The target was an anti-sigma factor antagonist from Bacillota.

Target sequence: MGFRKEIIEREGKPPIINLYGELDIYATQDFKNDSIELLKSSQDDLYLDFTNLDYIDSTGLGALISILKESQEIGKNIYLIEVNDRIRKLFKITQLEDMFKFIGEIDE

Starting nanobody (VHH), numbered sequentially along the chain: EVQLVESGGGLVQTGGSLRLSCTASGSISRFVFMGWYRQVPGTQYELVAGIVSDGTTAYEDSVKGRFTISRDNAKNTLYLQMNSLKPEDTGMYYCAGLGLFEDALSWGQGTQVTVSS

Structure prediction before any mutation:
Amino acid sequence: MGFRKEIIEREGKPPIINLYGELDIYATQDFKNDSIELLKSSQDDLYLDFTNLDYIDSTGLGALISILKESQEIGKNIYLIEVNDRIRKLFKITQLEDMFKFIGEIDE
Amino acid sequence: EVQLVESGGGLVQTGGSLRLSCTASGSISRFVFMGWYRQVPGTQYELVAGIVSDGTTAYEDSVKGRFTISRDNAKNTLYLQMNSLKPEDTGMYYCAGLGLFEDALSWGQGTQVTVSS
Repeated sequence: MGFRKEIIEREGKPPIINLYGELDIYATQDFKNDSIELLKSSQDDLYLDFTNLDYIDSTGLGALISILKESQEIGKNIYLIEVNDRIRKLFKITQLEDMFKFIGEIDE
Repeated sequence: EVQLVESGGGLVQTGGSLRLSCTASGSISRFVFMGWYRQVPGTQYELVAGIVSDGTTAYEDSVKGRFTISRDNAKNTLYLQMNSLKPEDTGMYYCAGLGLFEDALSWGQGTQVTVSS
């Protein structure tokens, strides 16, 4: 229950944010702000690791859209690692799937 | 249940402009995400433009720079300003919204846009 994140900065490699629990209205503002700050301060793309994230709601989806918009404005990519089927469904029903780069669970 | 009703479609020449409106039976502020979708004959629906409750917008590549999505919570209306229209923009345009804790879109009934050469 609840949400937690862990920022992993790596020398010479894109940073990773490990996500845990459930990303909902109570966590999304901090997640969005921290992700955008990291994206702006890093020299590289950003990886978001969903391996341990069980759920997002529409506010979580909104935060991801905001992060995507920022990445596009500064010429960087974001990658979503190991997104489970439950979370992937929200991307599918909104047809936002093609705007994001999924890796791990989906070899495309 | 919130009903969404589109208007502003019609026939327009290539290079012309249209402004689509989507009015909700309830407050559109309930939607965390709203979008305009279109169905080109013989194809699946595609997201044309989306807007998040924080004002962030996203656009399909083919419409970037030509279309502008906006929302006016006071008028309870979502807009799509469509400039420099092309024949390939022809299709049925739908307004849709996703509210807090929802896992399905609320859809409008659509408005036809036809761009003639």

All structures and binding effects were predicted by computer modelling rather than measured.

The first variant carried V52I in the binder's CDR2, and computed binding went down relative to the starting design. V52 had rested against the helical target residues G62 and I65. Isoleucine added only a methylene group, but the variant could not be placed reliably on the target, so the contacts left the loss unexplained. The starting design remained the incumbent.

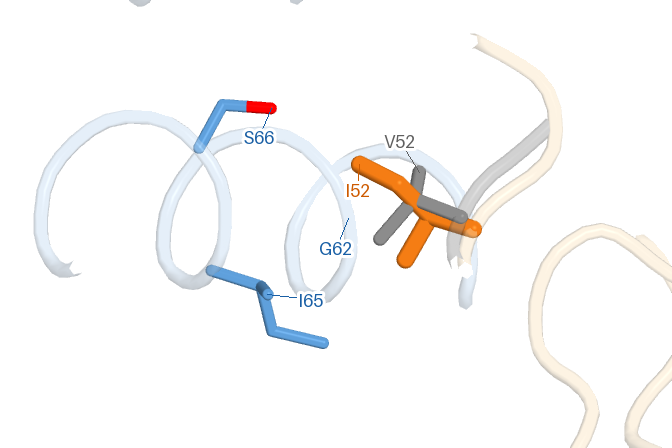
V52I beside target G62, I65 and S66, with the old side chain in gray, the new one in orange and target residues in blue. Dashes in these pictures mark polar contacts in a single prediction; the text goes by what most predictions agree on, which may be fewer bonds.

Pairing T56S with A58N in CDR2 made predicted binding much weaker. Binder T56 had lain against target I65, S66 and K69 and hydrogen-bonded to S66, while binder A58 had grazed target I65 and M99. No dependable model of the complex emerged. Losing the threonine methyl or putting a polar amide beside hydrophobic residues could each have contributed.

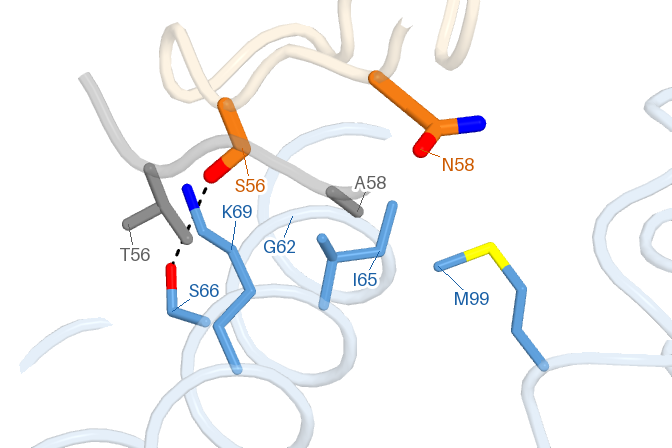
T56S and A58N with target G62, I65, S66, K69 and M99.

T56I in CDR2 together with L105R in CDR3 was predicted to be severely damaging. The first mutation removed the hydroxyl suited to bonding with target S66, and the second put a long, charged side chain where leucine had met target T94. The binding geometry became uncertain, and the two effects could not be separated.

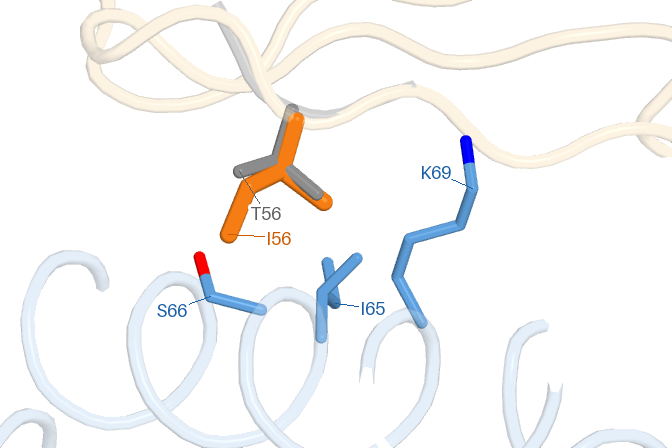
T56I near target I65, S66 and K69, with the variant superimposed on the earlier design's pose.

With the CDR2 mutations T57I and Y59I, computed binding fell. Binder T57 had hydrogen-bonded to target K69, whereas binder Y59 had only brushed target M99. Both positions lost a hydroxyl and became purely aliphatic, which may have unsettled this stretch of CDR2, although there was no trustworthy structure to confirm it.

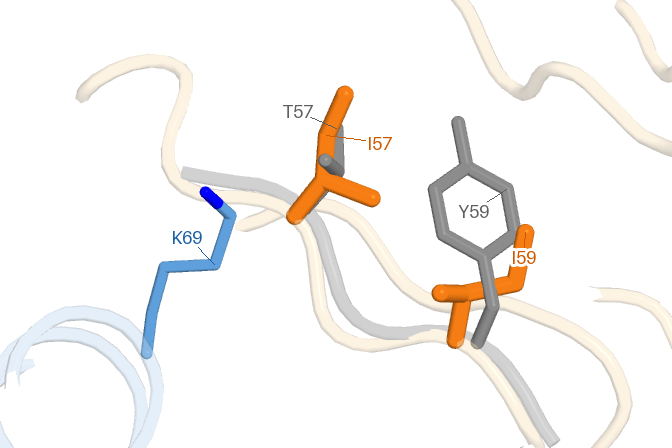
T57I and Y59I shown with target K69.

The single CDR3 mutation L105Y sent computed binding sharply down. The leucine had sat against target T94, at the end of a helix, and the tyrosine variant found no well-defined placement. A rigid ring with a polar tip probably fitted this spot less well than a branched aliphatic chain.

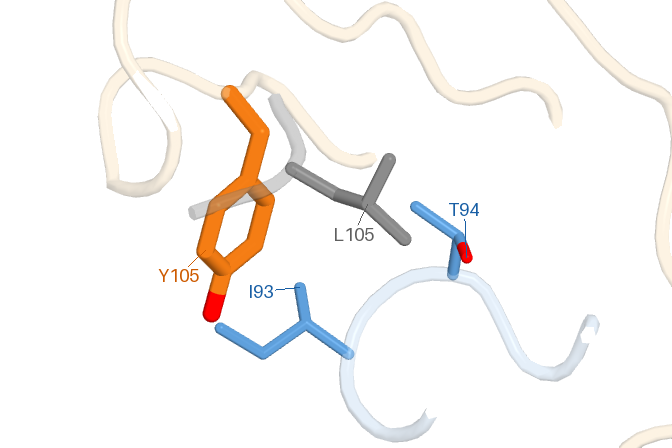
L105Y next to target I93 and T94.

Combining V52I with D103E in CDR3 was predicted to be tolerated, with no real gain, so the incumbent stayed. Binder I52 met target G62 and I65 as valine had. Binder D103 had skimmed target I93, and the longer glutamate also came just within reach of target Y55 and R86. Elsewhere, binder L100 gained contact with target T59, while the hydrogen bonds from binder T56 and T57 to target S66 and K69 disappeared. Since V52I alone had been unfavorable, D103E may have compensated for it.

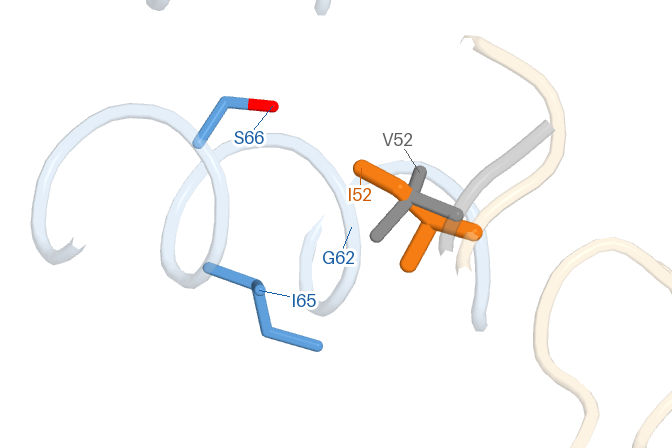
V52I among target G62, I65 and S66.

T56G in CDR2 plus L100F in CDR3 left computed binding about level and was not kept. Glycine gave up most of the threonine's contact with target I65, S66 and K69, while phenylalanine retained the leucine's contact with target I25 and added T59. The backbones of binder Y45 and G55 formed hydrogen bonds to target Q95 and K69, respectively, and binder T57 lost its bond to that lysine. These gains and losses may have cancelled out.

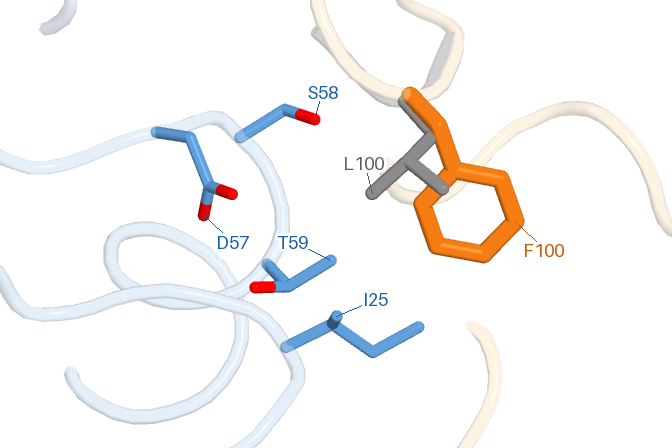
L100F with target I25, D57, S58 and T59.

Predicted binding was weaker for the variant with V32Y in CDR1 and Y59F in CDR2. Binder Y32 lay against target S58 and T59 as valine had, and binder F59 stayed at the fringe of target M99. The hydrogen bond from binder T57 to target K69 was lost, but tolerated variants had lost it too, so the contacts offered no clear explanation.

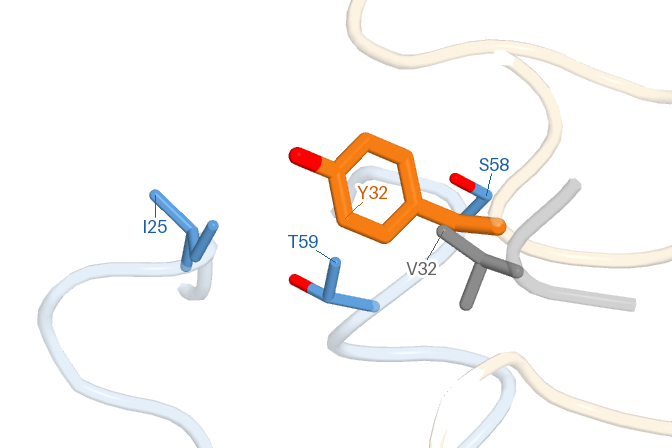
V32Y alongside target I25, S58 and T59.

When D54S in CDR2 was joined by D103T in CDR3, computed binding dropped steeply. Binder D54 had formed a salt bridge with target K32 and a hydrogen bond with target S66, whereas binder D103 had scarcely reached target I93. The new complex could not be modelled with confidence. Loss of the salt bridge was a plausible cause, though both mutations removed a negative charge.

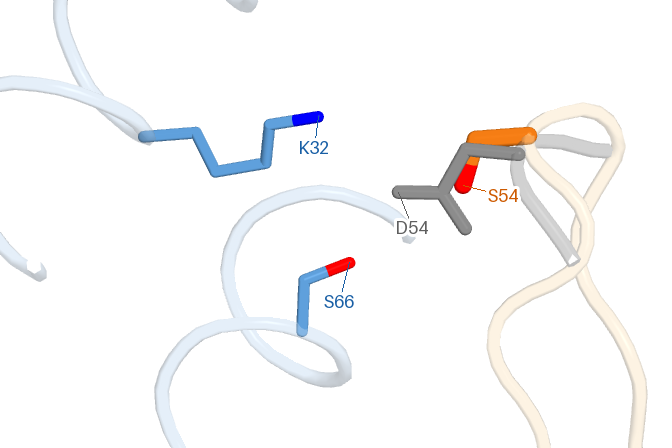
D54S facing target K32 and S66.

T56V on its own was predicted to be tolerated but did not displace the incumbent. Valine, similar in shape to threonine, preserved the packing against target I65, S66 and K69 without the hydrogen bond to S66. Binder T57 also lost its bond to target K69, and binder L100 its contact with target I25. The hydroxyl at binder position 56 therefore appeared dispensable.

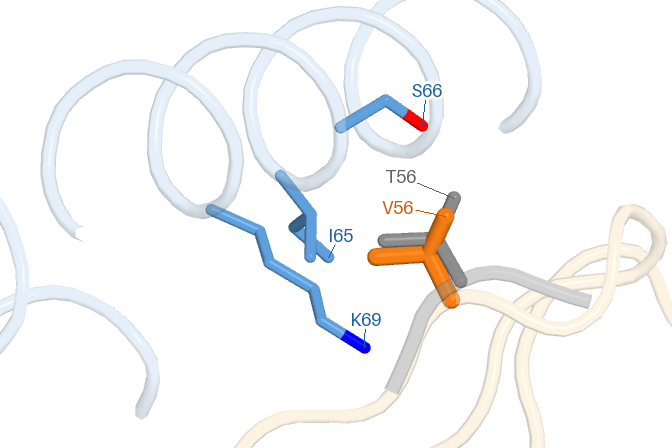
T56V beside target I65, S66 and K69.

A variant bearing T57Y in CDR2 and A104M in CDR3 had weaker predicted binding. Binder T57 had bonded to target K69, and binder A104 had made only glancing contact with target I93. Both replacements were considerably larger, so crowding was possible, but the modelled arrangement was too uncertain to show it.

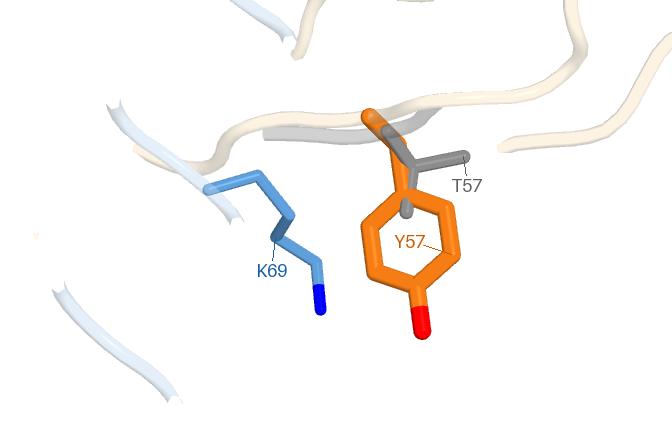
T57Y and target K69.

The CDR3 pair L98F and A104S was predicted to be highly damaging. Binder L98 had nestled against target S58, with binder A104 at the edge of target I93, and the variant had no convincing binding mode. The ring may have disturbed the neighboring backbone hydrogen bond from binder G99 to target S58, although an effect of the serine could not be excluded.

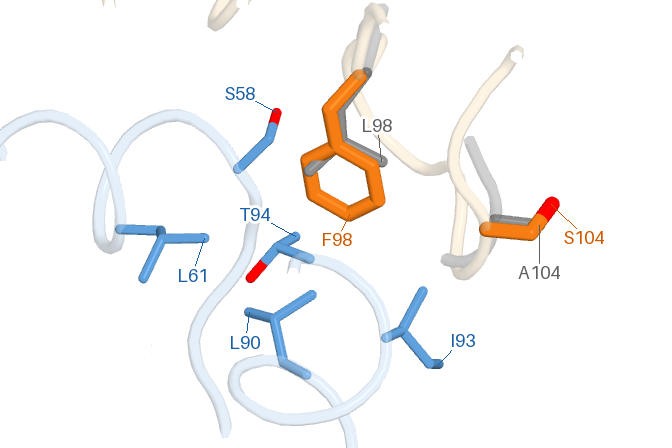
L98F and A104S with target S58, L61, L90, I93 and T94.

D54H, alone in CDR2, lowered computed binding. Histidine lacked the negative charge needed for the aspartate's salt bridge to target K32, and its ring may have been poorly shaped for the hydrogen bond to target S66. Its own contacts could not be established. Together with the variant containing D54S, this suggested a preference for a carboxylate here.

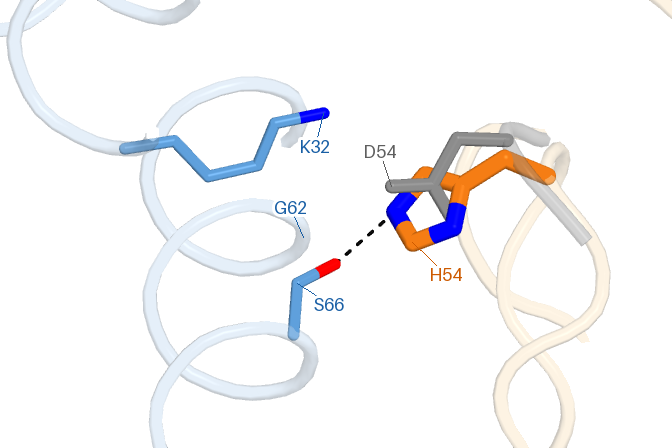
D54H near target K32, G62 and S66.

With L105F in CDR3, predicted binding was far weaker. As with tyrosine, replacing the leucine that lay against target T94 left no reliable complex. Phenylalanine had no hydroxyl to blame, so the bulk or flat shape of the ring seemed the likelier problem in both aromatic variants.

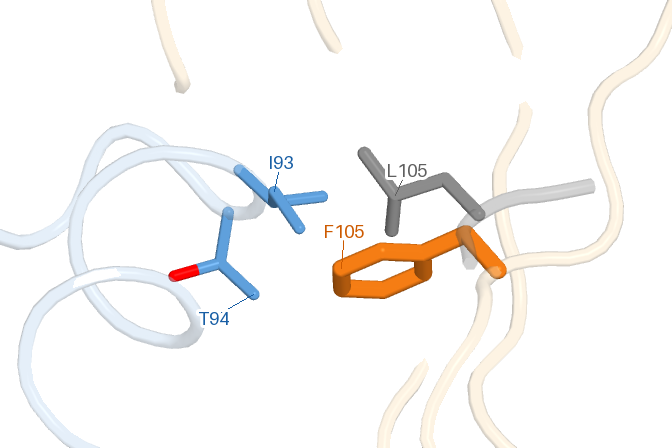
L105F shown with target I93 and T94.

V32E in CDR1 and L100V in CDR3 together raised computed binding, and this variant became the incumbent. Binder E32 kept the valine's contacts with target S58 and T59. Binder residue 100 shifted its packing from target I25 to T59 and made a backbone hydrogen bond to target S58. The backbone of binder Y45 also bonded to target Q95, while binder T57 let go of target K69. The shorter side chain may have helped CDR3 settle against the helix, but neither mutation was tested alone.

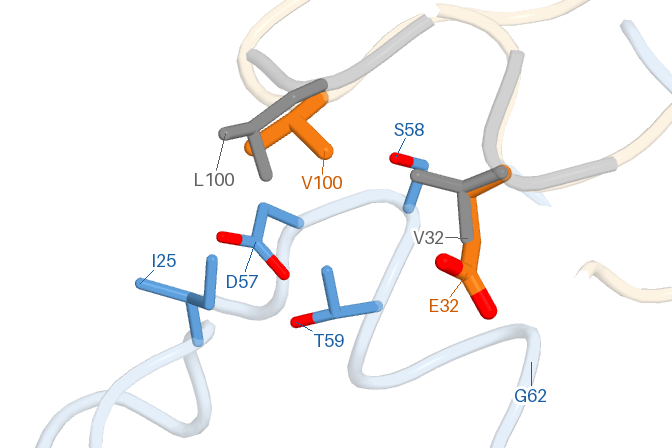
L100V and V32E amid target I25, D57, S58, T59 and G62.

Adding V52I in CDR2 and F101E in CDR3 to that incumbent was predicted to be advantageous, and both were carried forward. Binder I52 kept the valine's partners, target G62 and I65. Binder F101 had loosely bordered target I25, Y55, D57 and S58, whereas glutamate only grazed Y55. Binder V100 gained a hydrogen bond between its backbone and that of target S58, and binder T56 stopped packing against target S66. Since V52I had not helped earlier, replacing a poorly packed ring may have let CDR3 fit better, though the paired mutations and changed background left the credit uncertain.

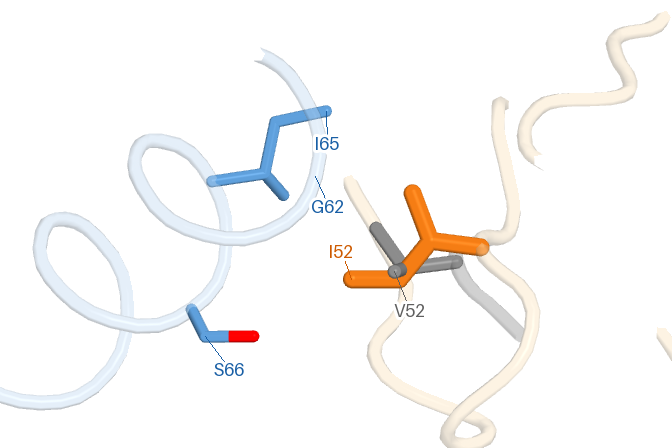
V52I with target G62, I65 and S66.

Computed binding went far down when E32R in CDR1 was combined with T57W in CDR2, and neither was retained. Binder E32 had rested on target S58 and T59, while binder T57 had only lightly touched target K69. No credible placement was found. Reversing the charge near the start of a target helix, where negative groups are generally favored, could have been costly, as could the bulky tryptophan.

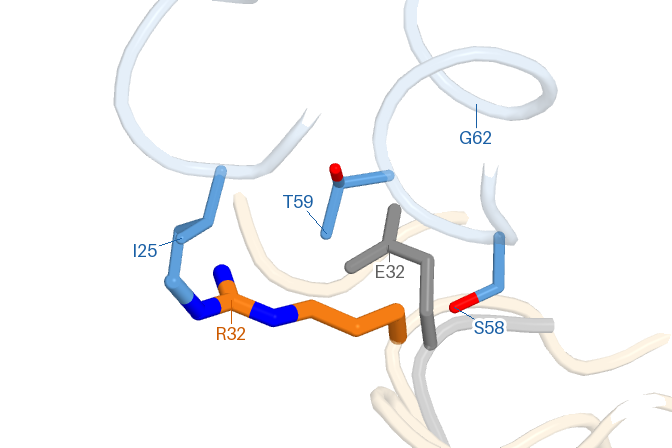
E32R near target I25, S58, T59 and G62.

The CDR2 mutation A58L made predicted binding stronger and gave a new incumbent. Alanine had packed against target M99, and leucine reached both M99 and I65. Fuller coverage of this hydrophobic patch probably outweighed the packing lost between binder F33 and target L96 and between binder L47 and target Q95. That reading also fitted the poor result of the variant containing the polar A58N.

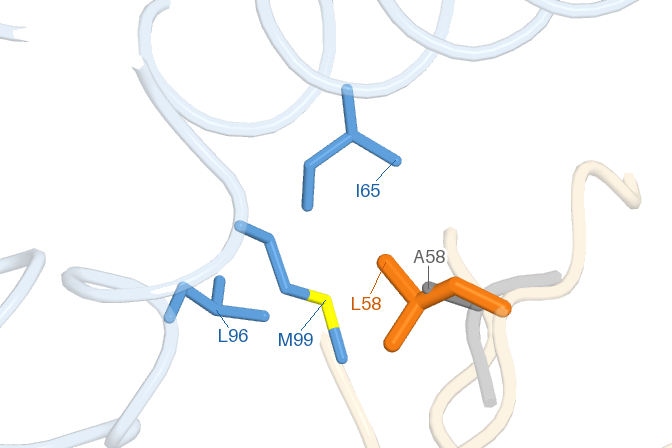
A58L beside target I65, L96 and M99.

This last incumbent was the best design overall. It carried V32E, V52I, A58L, L100V and F101E, and its predicted binding was far stronger than that of the starting nanobody, with a confidently modelled interface.

Final sequence: EVQLVESGGGLVQTGGSLRLSCTASGSISRFEFMGWYRQVPGTQYELVAGIISDGTTLYEDSVKGRFTISRDNAKNTLYLQMNSLKPEDTGMYYCAGLGVEEDALSWGQGTQVTVSS

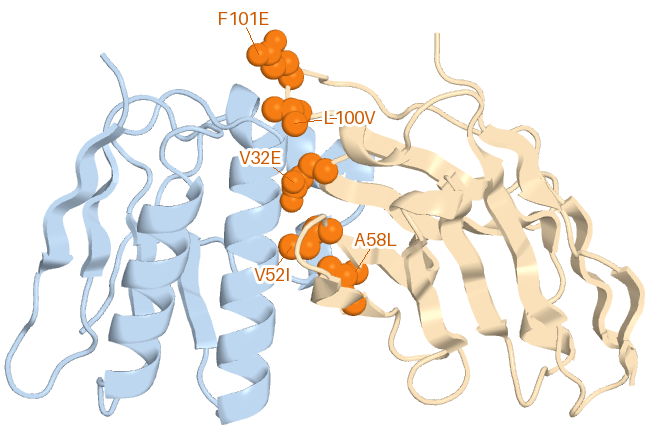
The whole final complex, with the target in pale blue, the binder in pale orange and side chains that differ from the start as orange spheres.

For this target, the predictions favored hydrophobic coverage of the helical surface around G62, I65, L96 and M99, supplied by binder F33, L47, I52 and L58. Leucine at binder position 58 was the only gain traced to a single mutation, while the choice of valine or isoleucine at 52 depended on context. Polar contacts surrounded this patch. Binder D54 paired with target K32 and S66, binder D103 formed a salt bridge with target K89 in the final model, and the backbone of binder T57 bonded to target K69. In the framework, binder Y37 bonded to the backbone of target T94, and the backbones of binder Y45 and L47 to target Q95.

At target S58 and T59, the favored arrangement had aliphatic binder residues at 98 and 100 and backbone hydrogen bonds from G99 and V100. Glutamates at binder positions 32 and 101 accompanied the gains, though neither was isolated. Against target T94, the predictions preferred leucine at binder position 105, whereas binder position 56 accepted valine and, alongside L100F, glycine.

The clearest binder changes to avoid, according to the predictions, were aromatic rings at 105 and loss of the acid at 54. On the less certain evidence of paired mutations, they also disfavored arginine at 32 or 105, aromatics at 32 or 98, bulky residues at 57 and asparagine at 58.